# Interface edits in a minibinder against a Cytophagales protein

The target was the organic solvent tolerance-like N-terminal domain-containing protein from Cytophagales.

Target sequence: MKRFLIYAFACCVLMAAQSTWAQTNKDYPNFSSKKRILYEDAQGDEILELTGNVACETAKVKIRNAQQLFYNKKTGKIIVEGLAKFTTQGKVINRVSNGAKPKRFFFYVNDDTIYIE

Starting binder sequence: DEEELLERIIDFVKKNGVPFEDNPGIFSLVDDKGELMIVKDEKGNISIYLDGEEIAEIKRKSPEPLTLEELIELIRRLFSQ

Backbone model:
Amino acid sequence: MKRFLIYAFACCVLMAAQSTWAQTNKDYPNFSSKKRILYEDAQGDEILELTGNVACETAKVKIRNAQQLFYNKKTGKIIVEGLAKFTTQGKVINRVSNGAKPKRFFFYVNDDTIYIE
Amino acid sequence: DEEELLERIIDFVKKNGVPFEDNPGIFSLVDDKGELMIVKDEKGNISIYLDGEEIAEIKRKSPEPLTLEELIELIRRLFSQ
């Protein structure tokens, strides 16, 4: 029993080390797209707009095959417009009312909660 | 490959810095990696083309001249650096 716990502990340490190693080799948020546009919005916040088969990866969220994405670097807010595939480690909060079609979803770069609206 | 593209764009901007600070214009580089073209318009907007396709744009509120250092910083932010 105690020797089995020692092996389980060693396995966990190795997996944690591998996870740390992988995370230190990635700069988040990580984007891929066909075109990128940089501008300031009406509030003066710098916006990175991505179009064309957009992918986005954070520590907690992955987005793929998006048509359009807006990243506000000041607030950390990421807005995804149109159909996209996503995964998250957290929860999905649906704010679409009355059975209407979802138009977009958003999340914050350091969070794991996705809001559909 | 995006890091390589970014450094290629920055090297090109450094070599053509004075024209970028002063004027609208079209500036191109053709080498064994293809055609890189950077367009600065009258409003101060920057468009970047790779092999004829627009891959990047910087939209500016005003046509104020950018220093070389400011332009390089904007390009780095455009590529999330």

All structures and binding outcomes described here were estimated by computation, and none has been measured.

## Binder helices beside target R36

In round 1, E2S appeared to leave predicted affinity about where it was. E2, in binder helix 1, had formed a salt bridge with target R36, which the shorter serine only grazed, and binder Q81 gained a contact with target P29. The salt bridge seemed dispensable, and the starting design remained the parent sequence.

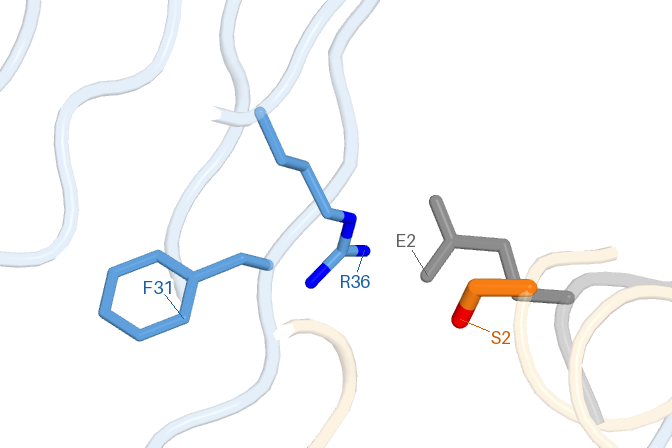
E2S near target F31 and R36, with the old binder laid onto the new pose, the old side chain gray, the new one orange and target residues blue. Each close-up shows one of several predicted models, with close polar atoms joined by dashes; the description keeps to bonds found in a majority of the models.

In round 2, incorporating L78I did not appreciably alter predicted affinity. At this helix 3 position, isoleucine kept leucine's backbone hydrogen bond to target R36 and its packing against R36, I37 and L38, suggesting room for either aliphatic shape. Binder Q81 gained contacts with target Y28, P29 and N30 without evident benefit, and the edit was not kept.

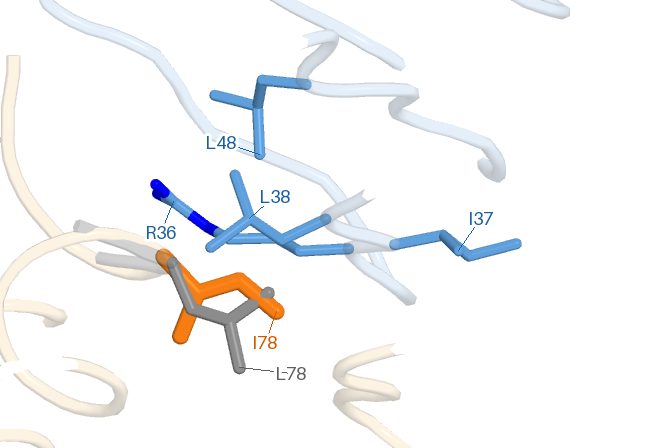
L78I beside target R36, I37, L38 and L48.

## Binder strand 4 and the neighboring helices

With E54D, K59M and L74F in round 3, predicted binding came out far weaker than for the parent sequence. On binder strand 4, E54 had formed a salt bridge with target K35, and K59 had lain against target I37 and Y39 while pairing with the L38 backbone. L74, in binder helix 3, had only brushed L38. The variant could not be placed reliably on the target, and no single edit could be blamed.

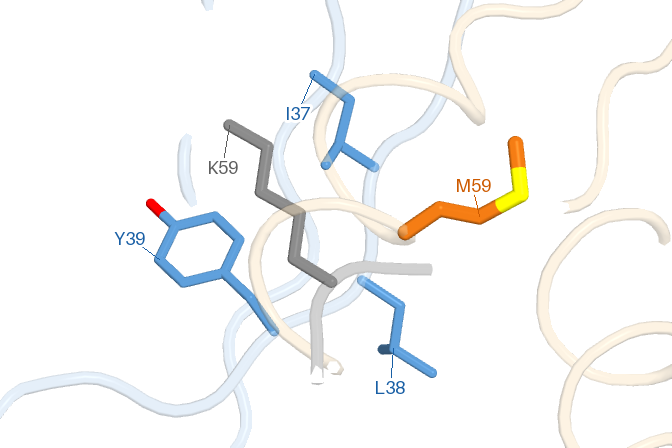
K59M near target I37, L38 and Y39, with the variant laid onto the parent's pose.

In the modelled complex of round 4, the E2I, E57L and R77L variant bound about as favorably as the parent sequence and was not retained. These edits removed salt bridges to target R36, K35 and E46, respectively. However, binder I2 rested against R36, and L57 kept the backbone hydrogen bonds to target R36 and L38 and the packing against I37. Strand pairing and packing may have mattered more than those charges, although opposing effects could have cancelled.

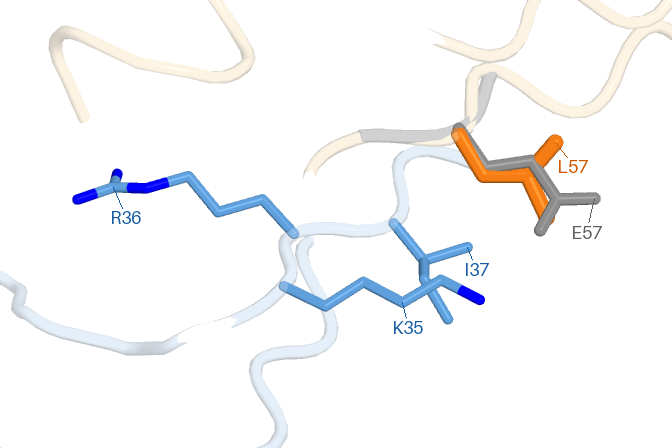
E57L beside target K35, R36 and I37.

When E57Q, I58L, L71A and L78F were made in round 5, predicted binding fell steeply. Binder E57 and L78 had both engaged the target stretch from R36 to L38, whereas I58 had only skimmed L38 and L71 had lacked any consistent target contact. No dependable bound structure emerged to show which change was responsible.

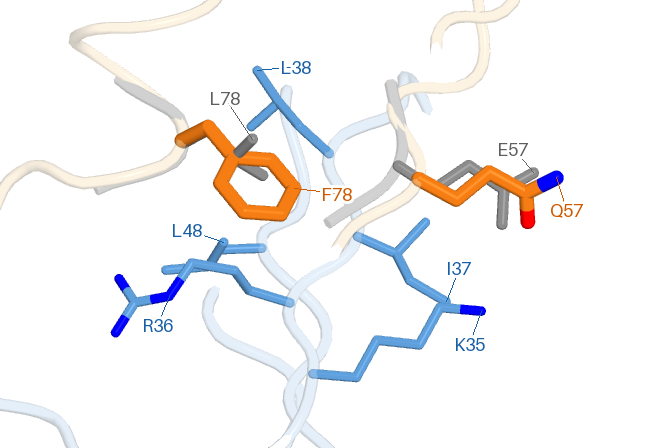
E57Q and L78F near target K35 to L38 and L48, overlaid on the parent's pose.

Introducing E57K, L78F and F79G in round 6 greatly decreased predicted affinity, again leaving the binding arrangement unresolved. In the parent's geometry, E57K would have replaced attraction to target K35 with a like charge, and F79G would have removed a loop side chain lying against target R36. L78F was shared with the previous round but had not been separated from the other edits.

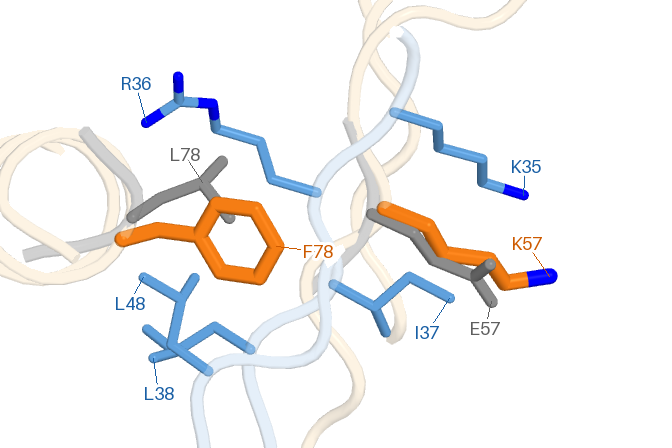
L78F and E57K near target K35 to L38 and L48, overlaid on the parent's pose.

In round 7, E54K, I58Q and F79H seemed to leave predicted affinity far lower. The edits reversed the charge paired with target K35, put a polar group near the hydrophobic target L38 and changed the ring against target R36. Any of these could have been costly, but the complex was too uncertain to distinguish them.

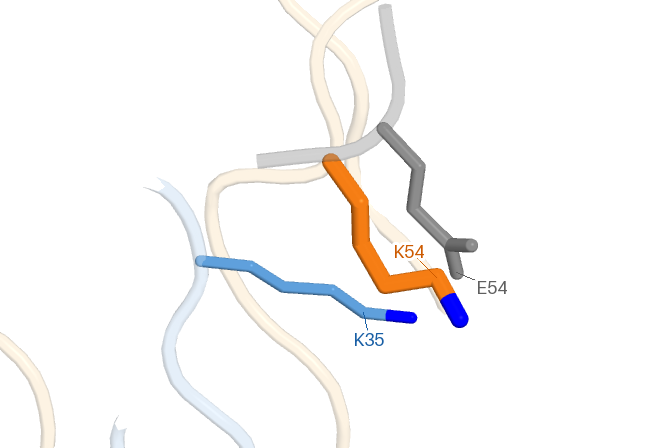
E54K near target K35, with the variant placed in the parent's pose.

## Binder helix 3 and strand 4 around target L38

In round 8, incorporating L78F alone sharply reduced predicted affinity. Leucine had fitted against target R36, I37 and L38, whereas phenylalanine gave no credible bound arrangement. Because isoleucine had been tolerated, the likely explanation was a space too tight for a broad, rigid ring. This edit could have sufficed for the losses in rounds 5 and 6, so those rounds said little about their other edits.

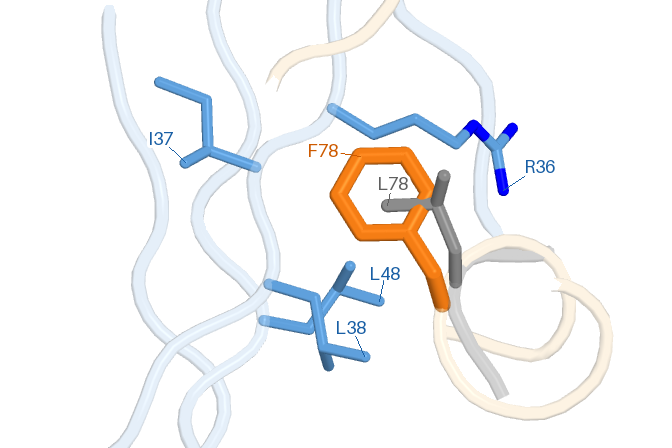
L78F near target R36, I37, L38 and L48, overlaid on the parent's pose.

With L74I in round 9, computed binding came out about equal to that of the parent sequence, which was retained. Both side chains reached only the edge of target L38. A backbone hydrogen bond from binder R77 to target K73 disappeared at no apparent cost.

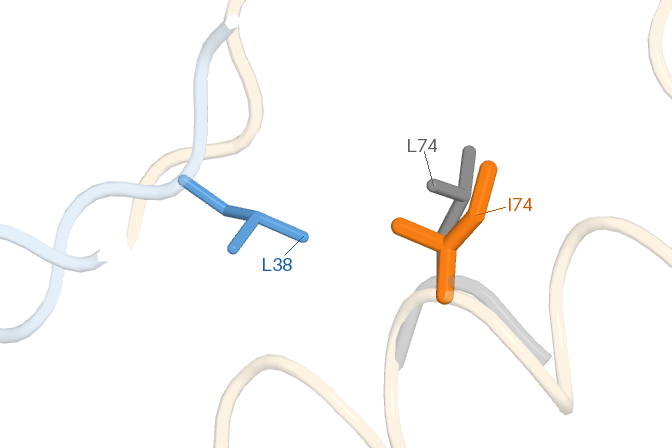
L74I beside target L38.

In round 10, the E57Y, L74W and S80K variant was modelled to bind less favorably than the parent sequence. Binder Y57 preserved the strand pairing but lost the salt bridge to target K35, and K80 gave up the contact with target F31. Binder K59 also lost its packing against target I37. New contacts, from binder W74 to target L38 and from Q81 to target F31 and L48, apparently did not compensate.

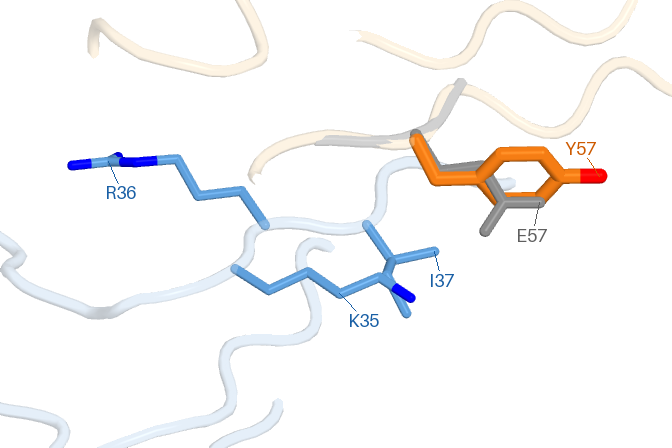
E57Y near target K35, R36 and I37, with the old binder laid onto the new pose.

When A56E, K59M and F79W were made in round 11, predicted binding dropped heavily. Binder A56 had lightly touched target K35 and R36, K59 had lain along target I37 and Y39, and F79 had rested against R36. The variant had no trustworthy placement from which to read new contacts. K59M had also featured in round 3, which made it a suspect without isolating its effect.

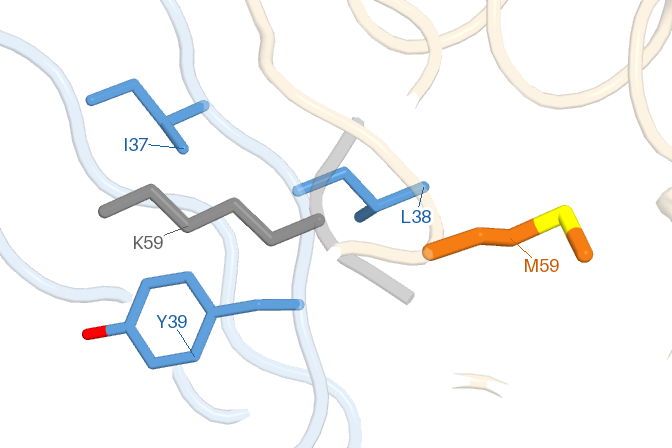
K59M beside target I37, L38 and Y39, overlaid on the parent's pose.

Introducing L74K in round 12 increased predicted affinity. Where leucine had scarcely reached target L38, lysine packed against it and formed a salt bridge with target E46. Lysine probably suited the site because its methylene chain could cover a hydrophobic residue while its amine reached a nearby acid. Binder K61 also gained a hydrogen bond to the target D41 backbone, and R77 lost its bond to target K73. This variant became the parent sequence.

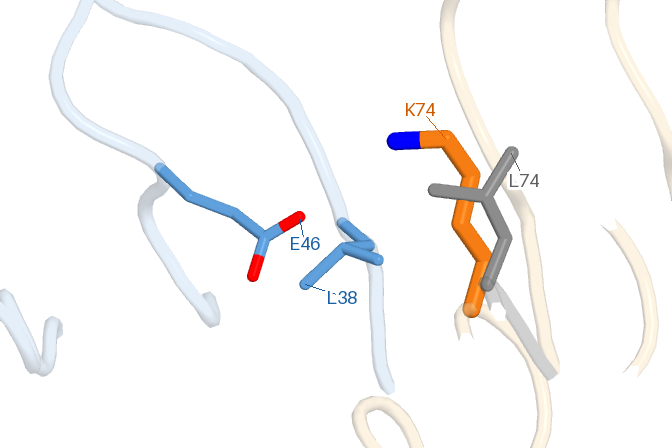
L74K beside target L38 and E46.

In round 13, E2W, K74T and L78Y appeared to leave predicted affinity far below that of the new parent sequence. The edits removed the charges that had paired with target R36 and E46 and again put a ring at binder position 78. No reliable complex was obtained, but the result was consistent with the crowding inferred for L78F.

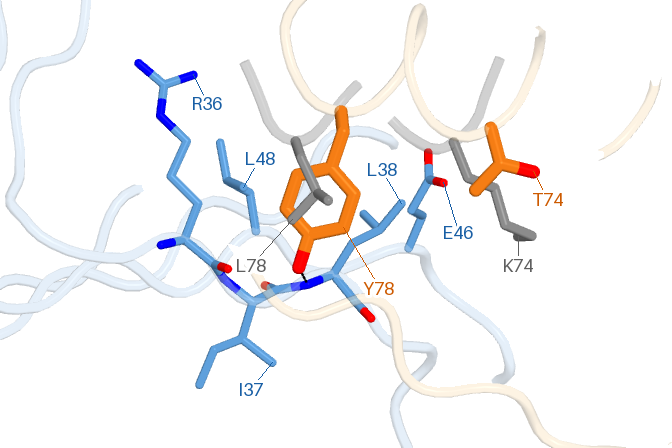
L78Y and K74T with target R36, I37, L38, E46 and L48.

## Pairing along the target strand

In round 14, incorporating E2A, I55V, E57R and K59R reduced predicted affinity. The backbone hydrogen bonds to target R36 and L38 survived, and binder R59 reproduced lysine's contacts. Binder A2 lost the salt bridge to R36, while R57 put a positive charge close to target K35. Since neutral residues at positions 2 and 57 had been tolerated in round 4, repulsion was a plausible cause, though it was not isolated.

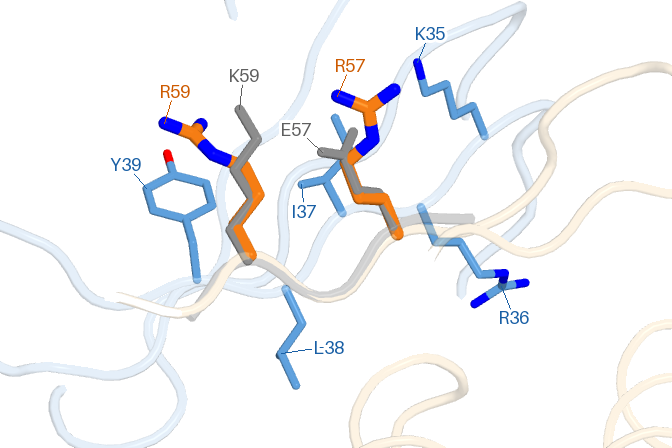
E57R and K59R along target K35 to Y39.

With I55V, I58M and K74L in round 15, predicted binding came out far weaker than for the parent sequence. Restoring leucine at 74 removed the salt bridge to target E46 and most of that position's contact with L38, and binder K61 lost its bond to target D41. Binder V55 kept its backbone pairing, M58 packed against L38, and E2 gained contacts with target S32 and S33. The reversion probably contributed, but the size of the loss left room for a cost from the strand edits.

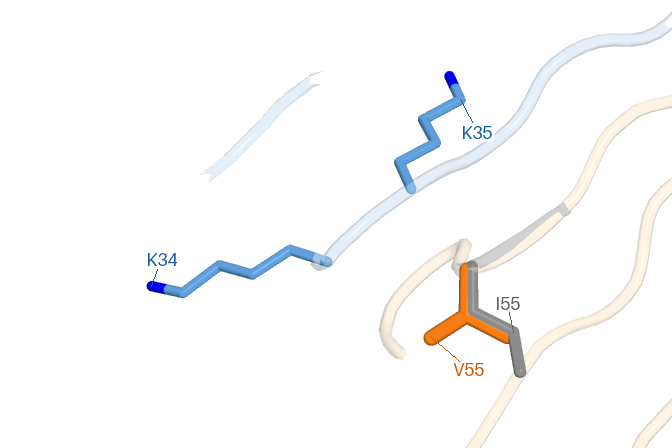
I55V near target K34 and K35, with the old binder laid onto the new pose.

## The binder's terminal regions and supporting structure

In the modelled complex of round 16, the E3K, F79Y and S80P variant bound more favorably than the parent sequence. Binder P80 kept serine's contact with target F31 and added one with L48, Y79 stayed against target R36, and position 3 had no persistent target contact before or after. Proline may have helped by covering hydrophobic surface and stiffening the loop, although its share could not be separated. All three edits were carried forward.

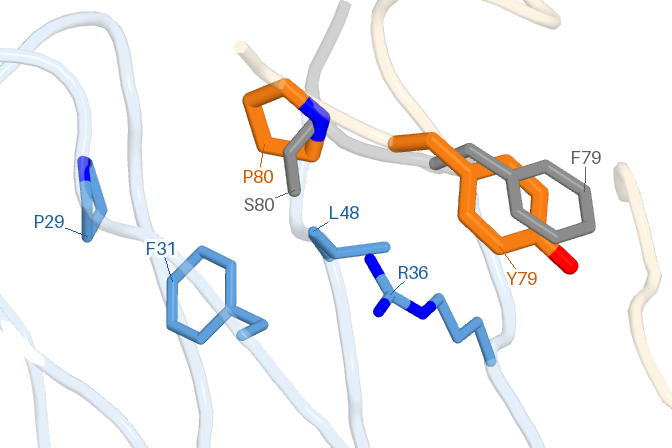
S80P and F79Y beside target P29, F31, R36 and L48.

When E2S, N16M, S28T and Y49F were made in round 17, predicted binding went up. Binder S2 gave up the salt bridge to target R36, as in round 1, and the other edited positions made no lasting target contact in either design. The contacts did not explain the gain, though an effect on the binder's own fold was possible. This variant became the parent sequence.

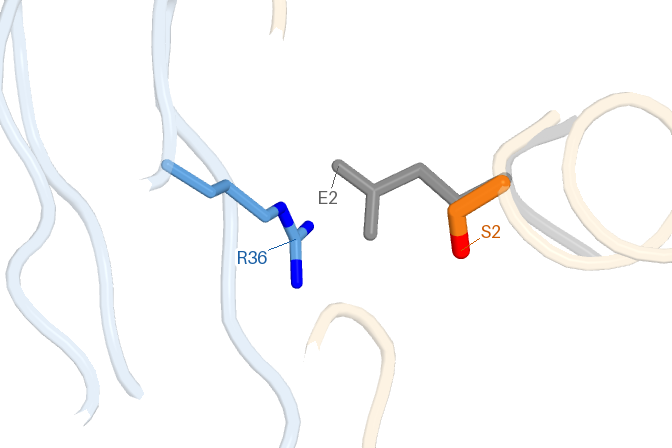
E2S near target R36, with the old binder laid onto the new pose.

Introducing K74D, R77S and P80W in round 18 greatly decreased predicted affinity. Binder K74 and R77 had each formed a salt bridge with target E46, which neither replacement could do, and aspartate shared that residue's negative charge. W80 lost proline's packing against target F31 and L48 and only grazed target Y28 and K73. Contact with target L38 through binder S77 and I58 seemed insufficient to offset these losses.

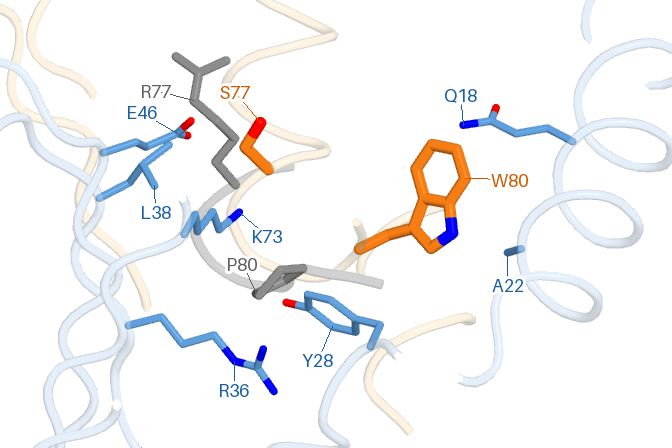
P80W and R77S with target residues including Y28, R36, L38, E46 and K73.

In round 19, E57P, K74Y, R77H and P80K seemed to leave predicted affinity far lower, with no well-defined complex. Binder E57 had paired with the backbone of target R36 and L38, and proline, lacking an amide hydrogen, would be expected to disrupt that pairing. The other edits replaced the partners of target E46, F31 and L48, so several causes were plausible.

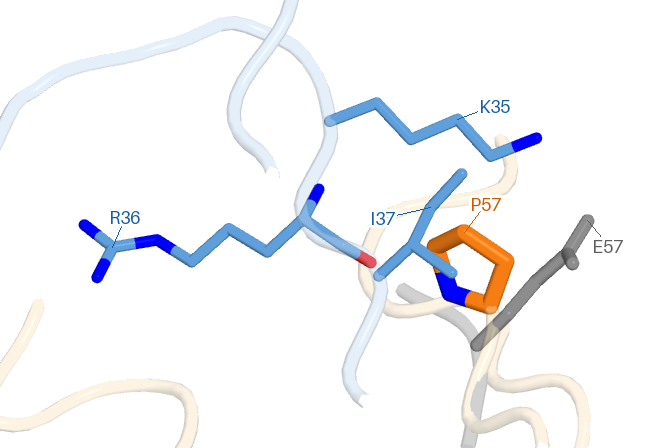
E57P near target K35, R36 and I37, overlaid on the parent's pose.

## The interface as a whole

The best design came from round 17 and carried E2S, E3K, N16M, S28T, Y49F, L74K, F79Y and S80P. It was predicted to bind far better than the starting design, with a confidently modelled interface.

Final binder sequence: DSKELLERIIDFVKKMGVPFEDNPGIFTLVDDKGELMIVKDEKGNISIFLDGEEIAEIKRKSPEPLTLEELIEKIRRLYPQ

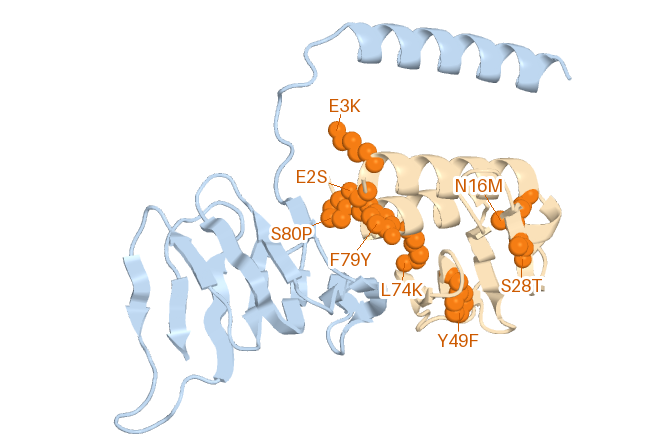
The final complex, with the target pale blue, the binder pale orange and side chains that differ from the start as orange spheres.

The predictions favored a binder strand paired with target R36 and L38 through the backbone of positions 55, 57 and 59. In the best design, glutamates at 54 and 57 faced target K35, although leucine at 57 was tolerated in one combination. Lysines at 59 and 61 lay against target I37 and E40, respectively.

On helix 3, the clearest predicted preferences were leucine or isoleucine at 78 and lysine at 74, which spanned target L38 and E46 alongside the apparently more replaceable R77. In the terminal loop, the favored combination placed tyrosine at 79 against target R36 and proline at 80 against target F31 and L48. A salt bridge from binder position 2 appeared unnecessary.

The predictions argued most directly against an aromatic ring at 78. On the weaker evidence of combined edits, they also disfavored positive charges facing target K35, loss of the K74 pairing with target E46, lysine or tryptophan at 80, and proline within the paired strand.